# Fitting a minibinder to a Halomicrobium DUF7344 protein

The site on this DUF7344 domain-containing protein from Halomicrobium posed a problem of mixed chemistry. Its helices carried aromatic and aliphatic side chains alongside charged ones, and a neighbouring loop offered backbone groups for hydrogen bonding. A binder had to cover the greasy surface while leaving polar groups with either water or a partner.

Target sequence: MSTTSLCLTADAWDDVFHALSAGLRRHVVLALNEASPEEWVQLPEAIAKRADVPGEESVRVQLHHIHLPVLAERDYVEWEADPLRVRRGPAFAEVGSAVECLVEETGGLPEQLVAGRTCAEPVERR

Starting 75-residue minibinder: GDDSDDILDIILFLFYLMFAIAKRLKNPSADQIQLMAAAFRRFMKHITDDDNLDILDEYDEAIEKIIEKKKKKKS

Computed backbone of the complex, before any changes:
């Protein structure tokens, strides 16, 4: 499906930028873009396999308690604990299409921004 | 790395994201690009909590070029 039909409200754009402002959330979106639309993806394995993320237990805790709830609140993903897994939600196309545009434009994402040198860091900053 | 340049990483990521969306969205209206750019500015004011106007000015300039191209194609 083409990304040419995105038509979002101002609030939806705000939500997209907030969702994509953390490296772990960008990695989840990227993994789901590569998966089939109905496929469950196991975490953190799906993003660790891609990025070799250090501190896998810390990543699991942050995904479970911070990042997956953030993505789910806007219906970008659906997720379950035990095992920790995620799939596309009803609004996934909003974030998934945005990331896909970037991947296509650059032939790949800038490694520093996606590989998540901010993967485990708090989102709040001054 | 473990450095403290998280804001710059976010700015760079969002800048490339905005540029890529604007370029690859096949039937974008200038209005959609403006809504997206306004959301970016609101987000950046939220996370920086200061007047990094030079960064925002450079971003606005790039966005205006994209909007201008889209308008020329319609006119």
């Amino acid at each position: 499906m083409s990304t040419t039909s995105l038509c979002l409200t101002a609030d939806a754009w705000d939500d997209v930028f907030h969702a994509l402002s953390a490296g772990l959330r960008r990695h989840v979106v990227l993994a789901l873009n590569e998966a089939s639309p109905e496929e469950w993806v196991q975490l953190p394995e799906a993003i660790a396999k891609r990025a070799d993320v250090p501190g896998e237990e810390s990543v699991r805790v942050q995904l479970h308690h911070i990042h997956l709830p953030v993505l789910a609140e806007r219906d970008y993903v659906e997720w379950e604990a035990d095992p920790l897994r995620v799939r596309r939600g009803p609004a996934f196309a909003e974030v998934g299409s945005a990331v896909e545009c970037l991947v296509e434009e650059t032939g790949g994402l800038p490694e520093q921004l996606v590989a998540g040198r901010t993967c485990a860091e708090p989102v709040e900053r001054r | 790395g473990d450095d403290s340049d998280d804001i710059l990483d976010i700015i760079l990521f969002l800048f490339y994201l905005m540029f890529a969306i604007a370029k690859r969205l096949k039937n974008p209206s200038a209005d959609q690009i403006q809504l997206m750019a306004a959301a970016f500015r609101r987000f950046m004011k939220h996370i920086t909590d200061d007047d990094n106007l030079d960064i925002l000015d450079e971003y606005d300039e790039a966005i205006e070029k994209i909007i201008e191209k889209k308008k020329k194609k319609k006119s």

All structures and outcomes here came from computational prediction, with nothing measured at the bench. Each mutant was made by substitution in the best binder so far, called the parent.

## 1. Gln32→Ile

For the Gln32→Ile mutant, predicted binding deteriorated sharply. On the binder's second helix, Gln32 had touched target Cys7 and hydrogen-bonded to target Trp13 and the Leu8 backbone. The mutant could not be placed reliably, perhaps because isoleucine offered these polar groups no partner.

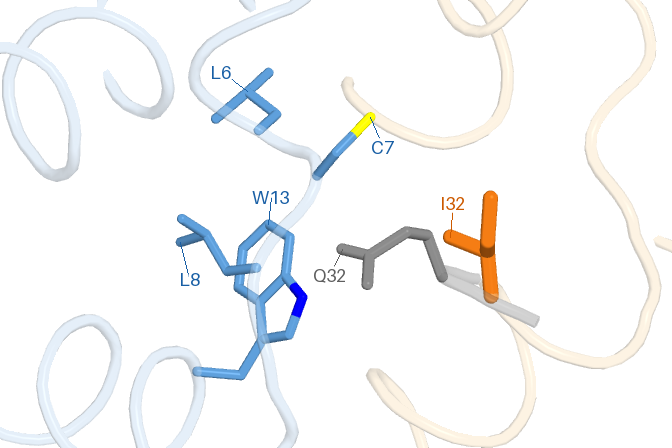
Gln32→Ile near target Cys7, Leu8 and Trp13, with the old side chain gray, the new one orange and target residues blue. Only one of the repeated predictions is pictured each time, with dashes for its possible hydrogen bonds; some don't hold up in repeat predictions, and the text doesn't count them.

## 2. Gly1→Gln and Ala39→Phe

After Gly1→Gln and Ala39→Phe, the predicted affinity was much lower. Binder Gly1 had made no steady contact, whereas Ala39, on the second helix, had sat against target Trp13, Asp14 and Phe17. No dependable complex emerged. Crowding by the new ring was the likelier cause, although neither substitution was tested alone.

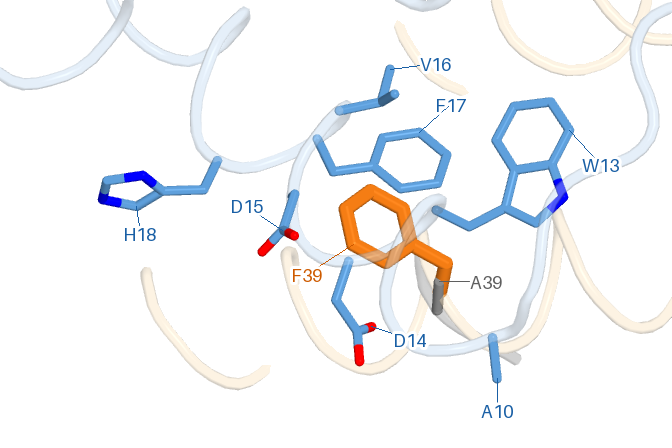
Ala39→Phe laid onto the parent's pose, near target Trp13, Asp14 and Phe17.

## 3. Asp6→Glu and Lys23→Asn

Modelled binding strength with Asp6→Glu and Lys23→Asn seemed level with the parent, which was retained. On the binder's first helix, Glu6 only grazed target Val123. Asn23 gave up lysine's salt bridge to target Glu105, and binder Arg24 lost its own, suggesting that these charge pairs contributed little.

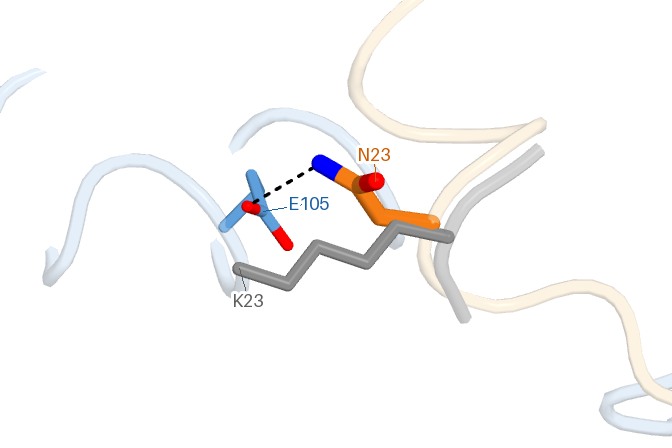
Lys23→Asn beside target Glu105.

## 4. Arg42→Ile

Arg42→Ile was predicted to be a strongly affinity-reducing change. Arg42, on the binder's second helix, had formed a salt bridge with target Asp14. Isoleucine could not pair with that carboxylate, which may explain why the mutant found no convincing placement.

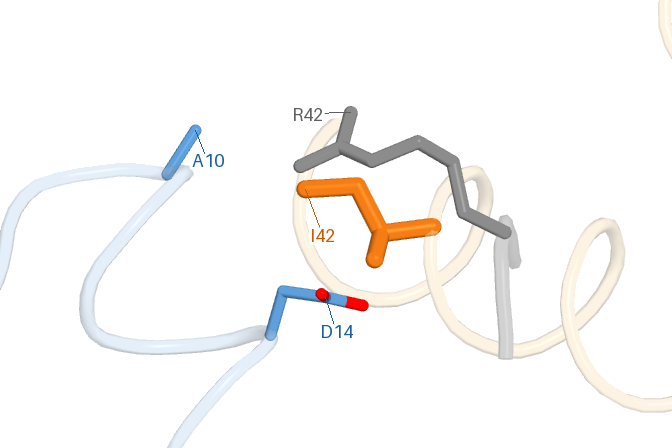
Arg42→Ile near target Ala10 and Asp14.

## 5. Leu35→Gln

For Leu35→Gln, binding probably deteriorated, according to the prediction. Leu35, on the binder's second helix, had only brushed target Leu8, Ala10 and Trp13, and the mutant's position was uncertain. Such light contacts explained little, though an amide may have suited these nonpolar neighbours poorly.

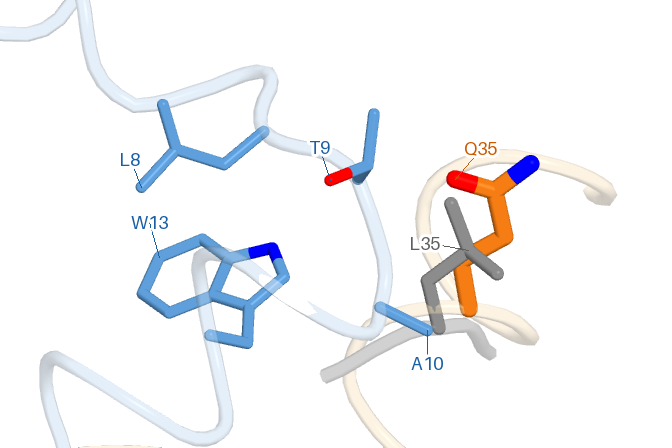
Leu35→Gln near target Leu8, Ala10 and Trp13.

## 6. Asp6→Glu and Gln32→Asn

After Asp6→Glu and Gln32→Asn, the computed affinity was about the same, and neither was kept. Binder Glu6 reached target Arg117. Binder Asn32 still touched target Cys7 and hydrogen-bonded to Trp13, while its bond to the target backbone moved from Leu8 to Leu6. The shorter amide apparently did much the same job.

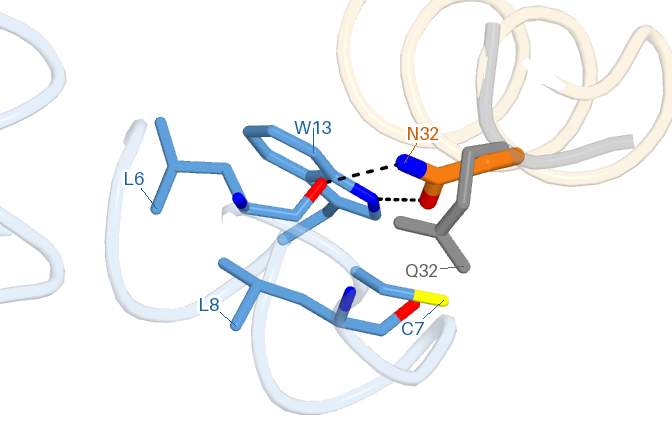
Gln32→Asn near target Leu6, Cys7, Leu8 and Trp13.

## 7. Met36→Lys

Predicted binding strength for Met36→Lys seemed far lower than for the parent. From the binder's second helix, Met36 had rested on target Trp13 and Phe17. No reliable arrangement was found with lysine, plausibly because burying its charge meant shedding water without gaining an acidic partner.

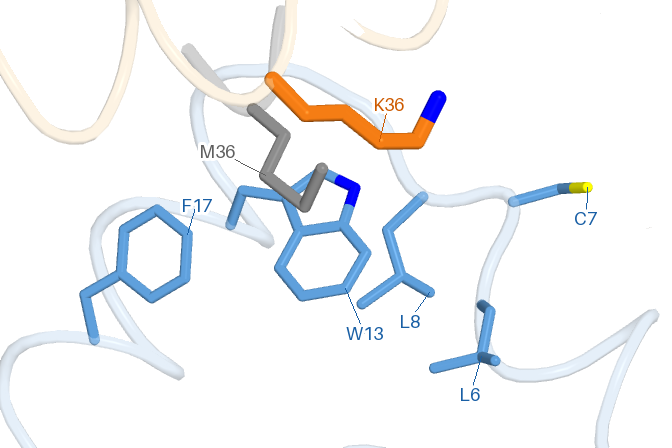
Met36→Lys near target Trp13 and Phe17.

## 8. Leu35→Ile

Leu35→Ile was computed to be an affinity-enhancing change, and this mutant became the parent. Where leucine had made glancing contact, isoleucine settled against target Ala10, perhaps helped by branching closer to the backbone.

Binder Ala39 also gained target Ala10, binder Asp5 reached target Ala22, and binder Arg42 formed a salt bridge with target Asp11. Meanwhile, binder Met36 and Ala39 lost target Phe17, and binder Phe43 lost target Ser21. Moving one methyl group had redistributed contacts well beyond its own position.

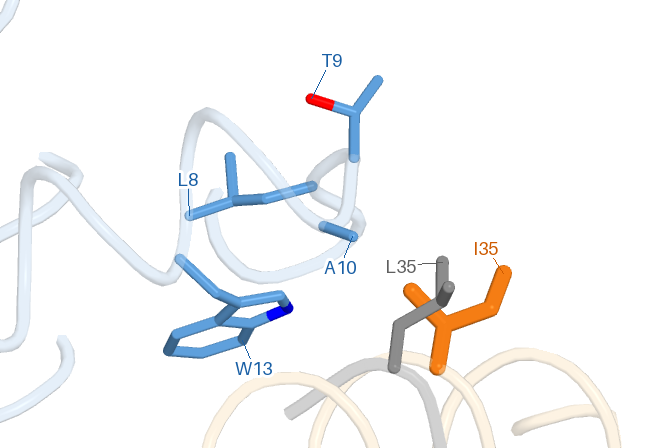
Leu35→Ile near target Leu8, Thr9, Ala10 and Trp13.

## 9. Leu17→Met and Gln32→Asp

With Leu17→Met and Gln32→Asp, predicted binding improved, and both were carried forward. On the binder's first helix, Met17 kept leucine's contacts with target Ala98 and Leu102 and added Phe17 and Leu20, although binder Ala20 lost target Leu102. Binder Asp32 touched target Cys7, as glutamine had. Methionine's flexible reach offered a plausible explanation, but its effect was not isolated.

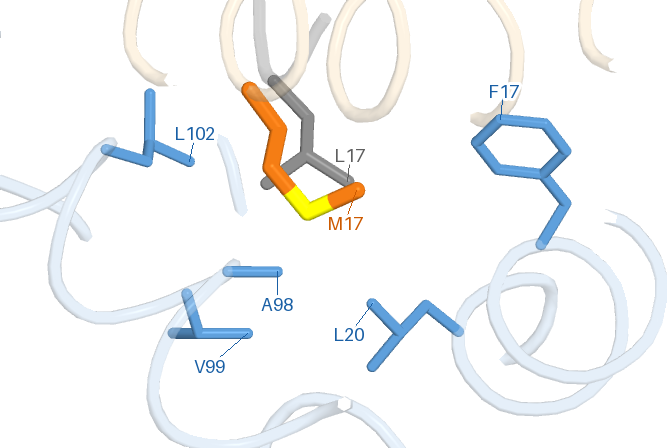
Leu17→Met among target Phe17, Leu20, Ala98 and Leu102.

## 10. Met36→Arg and Phe40→Leu

After Met36→Arg and Phe40→Leu, the expected affinity was much lower. On the binder's second helix, Met36 had covered target Trp13, and Phe40 had met target Phe17. The mutant had no trustworthy binding geometry. This echoed the earlier lysine at position 36, though losing the ring at 40 could also have mattered.

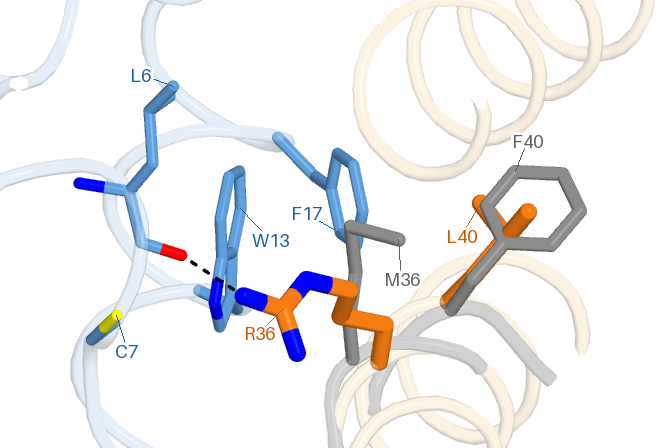
Met36→Arg and Phe40→Leu near target Trp13 and Phe17.

## 11. Ile21→Met and Arg42→Glu

Computed binding with Ile21→Met and Arg42→Glu seemed weaker than for the parent. Met21, on the binder's first helix, preserved contacts with target Leu6, Trp13, Ala98 and Cys101. Binder Glu42 lost arginine's salt bridge to target Asp11 and its hydrogen bond to the Ala10 backbone. Charge reversal beside an acidic patch was therefore the stronger suspect.

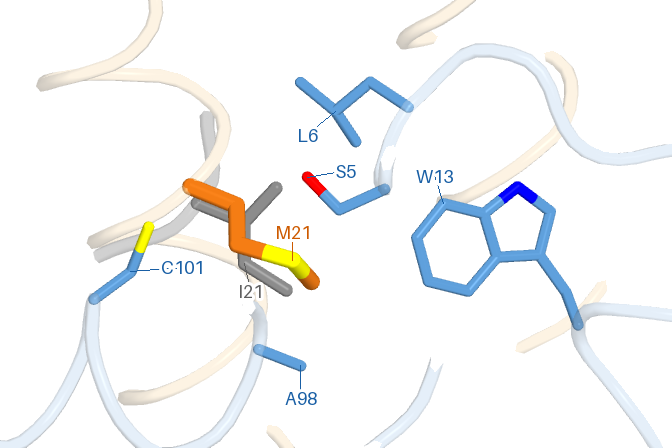
Ile21→Met among target Leu6, Trp13, Ala98 and Cys101.

## 12. Met17→Phe and Phe43→Val

Together, Met17→Phe and Phe43→Val were predicted to reduce affinity greatly. Binder Met17 had fitted among target Phe17, Leu20, Ala98 and Leu102, while Phe43, on the second helix, had lain against target Phe17 and His18. With no credible complex to inspect, crowding at binder position 17 and lost coverage at 43 both remained possible.

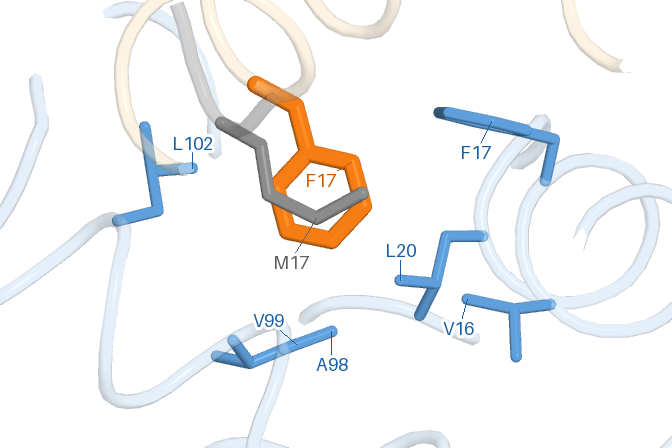
Binder Met17→Phe among target Phe17, Leu20, Ala98 and Leu102.

## 13. Asp32→Pro

For Asp32→Pro, modelled binding deteriorated severely. The contact with target Cys7 disappeared and the binder shifted, separating its Asp9 from target Gly116 and its Lys23 from target Glu105. Proline, with its constrained backbone and missing amide hydrogen, may have disturbed the second helix.

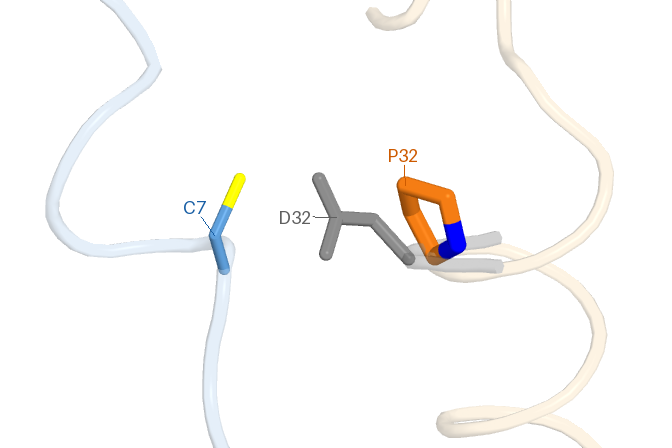
Asp32→Pro near target Cys7.

## 14. Asp32→Gln and Phe43→Tyr

After Asp32→Gln and Phe43→Tyr, the predicted affinity was essentially unchanged, so the parent stayed. Binder Gln32 still touched target Cys7. Binder Tyr43 kept the ring contacts with target Phe17 and His18 and added a hydrogen bond to Ser21. Such a bond may merely replace one to water, bringing little net benefit.

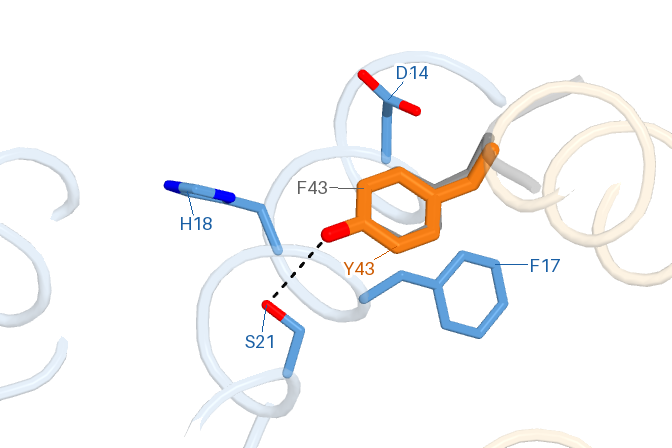
Phe43→Tyr near target Phe17, His18 and Ser21.

## 15. Met17→Gln and Arg24→Asn

Modelled binding strength with Met17→Gln and Arg24→Asn seemed far below the parent's. The first put an amide where methionine had met hydrophobic side chains. The second, in the binder's loop, removed the charge that had paired with target Glu104 and Glu105. Either could have contributed, and the mutant's placement was too uncertain to tell.

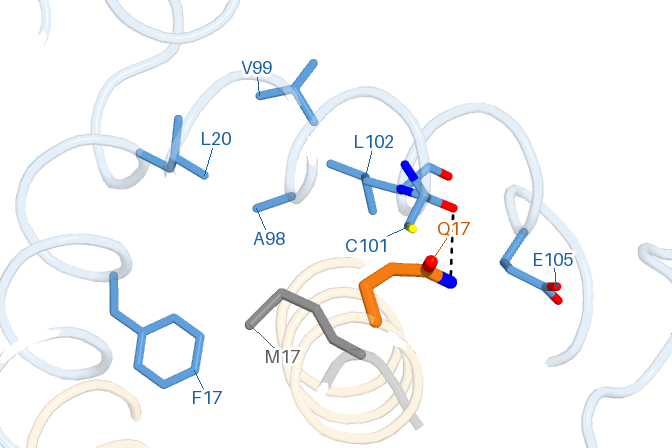
Met17→Gln among target Phe17, Leu20, Ala98 and Leu102.

## 16. Leu14→Phe and Leu25→Arg

Leu14→Phe with Leu25→Arg was an affinity-enhancing change in the prediction, and both entered the parent. On the binder's first helix, Leu14 had touched only target Phe17, whereas Phe14 also reached Leu20 and Ser21. In the binder's loop, Arg25 lost leucine's contact with target Thr3.

Binder Asp9 gained a hydrogen bond to the backbone of target Thr118, while binder Met17 lost target Leu20 and binder Arg24 stopped packing against target Glu104 and Glu105. The ring's broader coverage may have outweighed these losses, but the two substitutions were never separated.

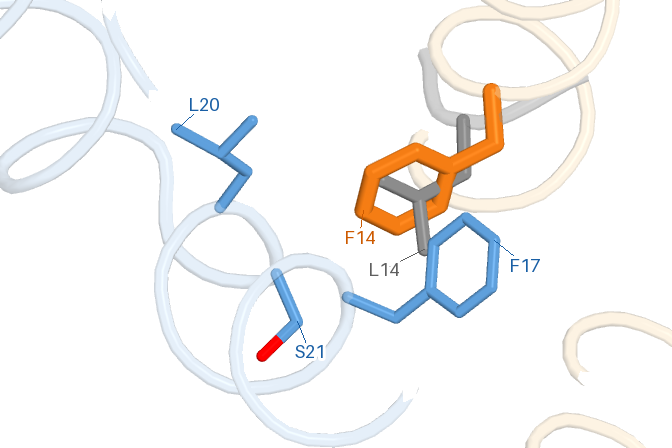
Leu14→Phe near target Phe17, Leu20 and Ser21.

## 17. Ala39→Gly

For Ala39→Gly, binding was expected to deteriorate. Alanine had nestled against target Ala10, but glycine only skimmed target Ala10, Trp13, Asp14 and Phe17. Despite some new packing elsewhere, binder Asp9 lost its bond to the backbone of target Thr118. The methyl group probably both filled a small space and steadied the helix.

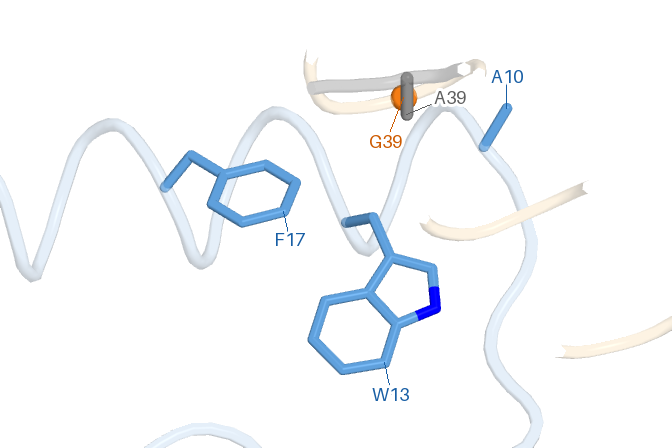
Ala39→Gly near target Ala10, Trp13 and Phe17.

## 18. Ile10→Gly and Ala20→Pro

After Ile10→Gly and Ala20→Pro, the computed affinity was far lower. Binder Ile10 had contacted target Ser21, and binder Ala20 had contacted target Cys101 and Glu105. No well-defined complex resulted. Glycine and proline both tend to destabilize helices, so either may have undermined the binder's first helix.

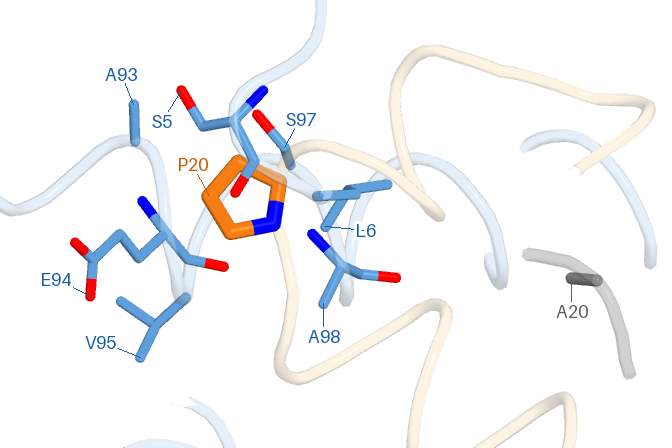
Ala20→Pro laid onto the parent's pose, with target Leu6, Glu94, Ser97 and Ala98.

## 19. Pro28→Tyr and Phe40→Val

Predicted binding with Pro28→Tyr and Phe40→Val seemed weaker than for the parent. In the binder's loop, Tyr28 kept contact with target Leu6 and hydrogen-bonded to its backbone. Binder Val40 still touched target Phe17, and binder Met17 gained packing. However, binder Met18, Asp32 and Ala39 lost target Phe17, Cys7 and Ala10, respectively. The smaller valine may have loosened the fit, though tyrosine could have shared responsibility.

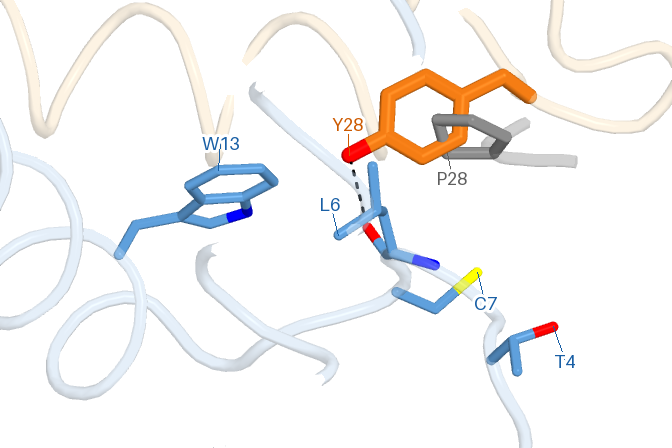
Pro28→Tyr near target Thr4, Leu6, Cys7 and Trp13.

## What the target wants from a binder

The best design was mutant 16, which carried Leu14→Phe, Leu17→Met, Leu25→Arg, Gln32→Asp and Leu35→Ile. Its interface was modelled with confidence, and its predicted binding was far better than the starting design's.

Final sequence: GDDSDDILDIILFFFYMMFAIAKRRKNPSADDIQIMAAAFRRFMKHITDDDNLDILDEYDEAIEKIIEKKKKKKS

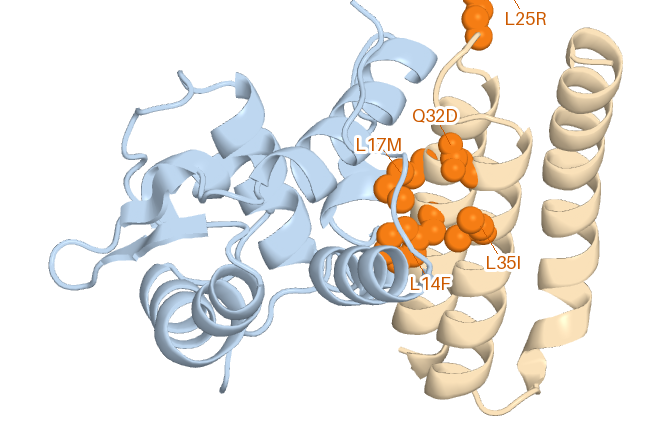
The final complex, with the target pale blue, the binder pale orange and side chains that differ from the start as orange spheres.

The predictions favored a hydrophobic face spread over two helices. On the binder's first helix, Phe13, Phe14, Met17 and Ile21 together covered target Trp13, Phe17, Leu20, Ala98, Cys101 and Leu102. On the second, Met36 met target Trp13, and the rings of Phe40 and Phe43 met target Phe17, with tyrosine apparently tolerated at 43. An aromatic side chain at 14 and a flexible nonpolar one at 17 each arrived in a favorable pair, while only isoleucine at 35 was shown to help alone.

Around that face, the predictions favored a polar residue at binder position 32, a small alanine at 39, and arginine at 42 facing target Asp11 and Asp14. The salt bridge from binder Lys23 appeared dispensable. They disfavored positive charge at 36, glutamine at 35, isoleucine or proline at 32, glycine at 39 and loss of the arginine at 42. Less directly, paired substitutions argued against bulk at 39, phenylalanine or glutamine at 17, smaller side chains at 40 and 43, and helix-breaking residues in the first helix.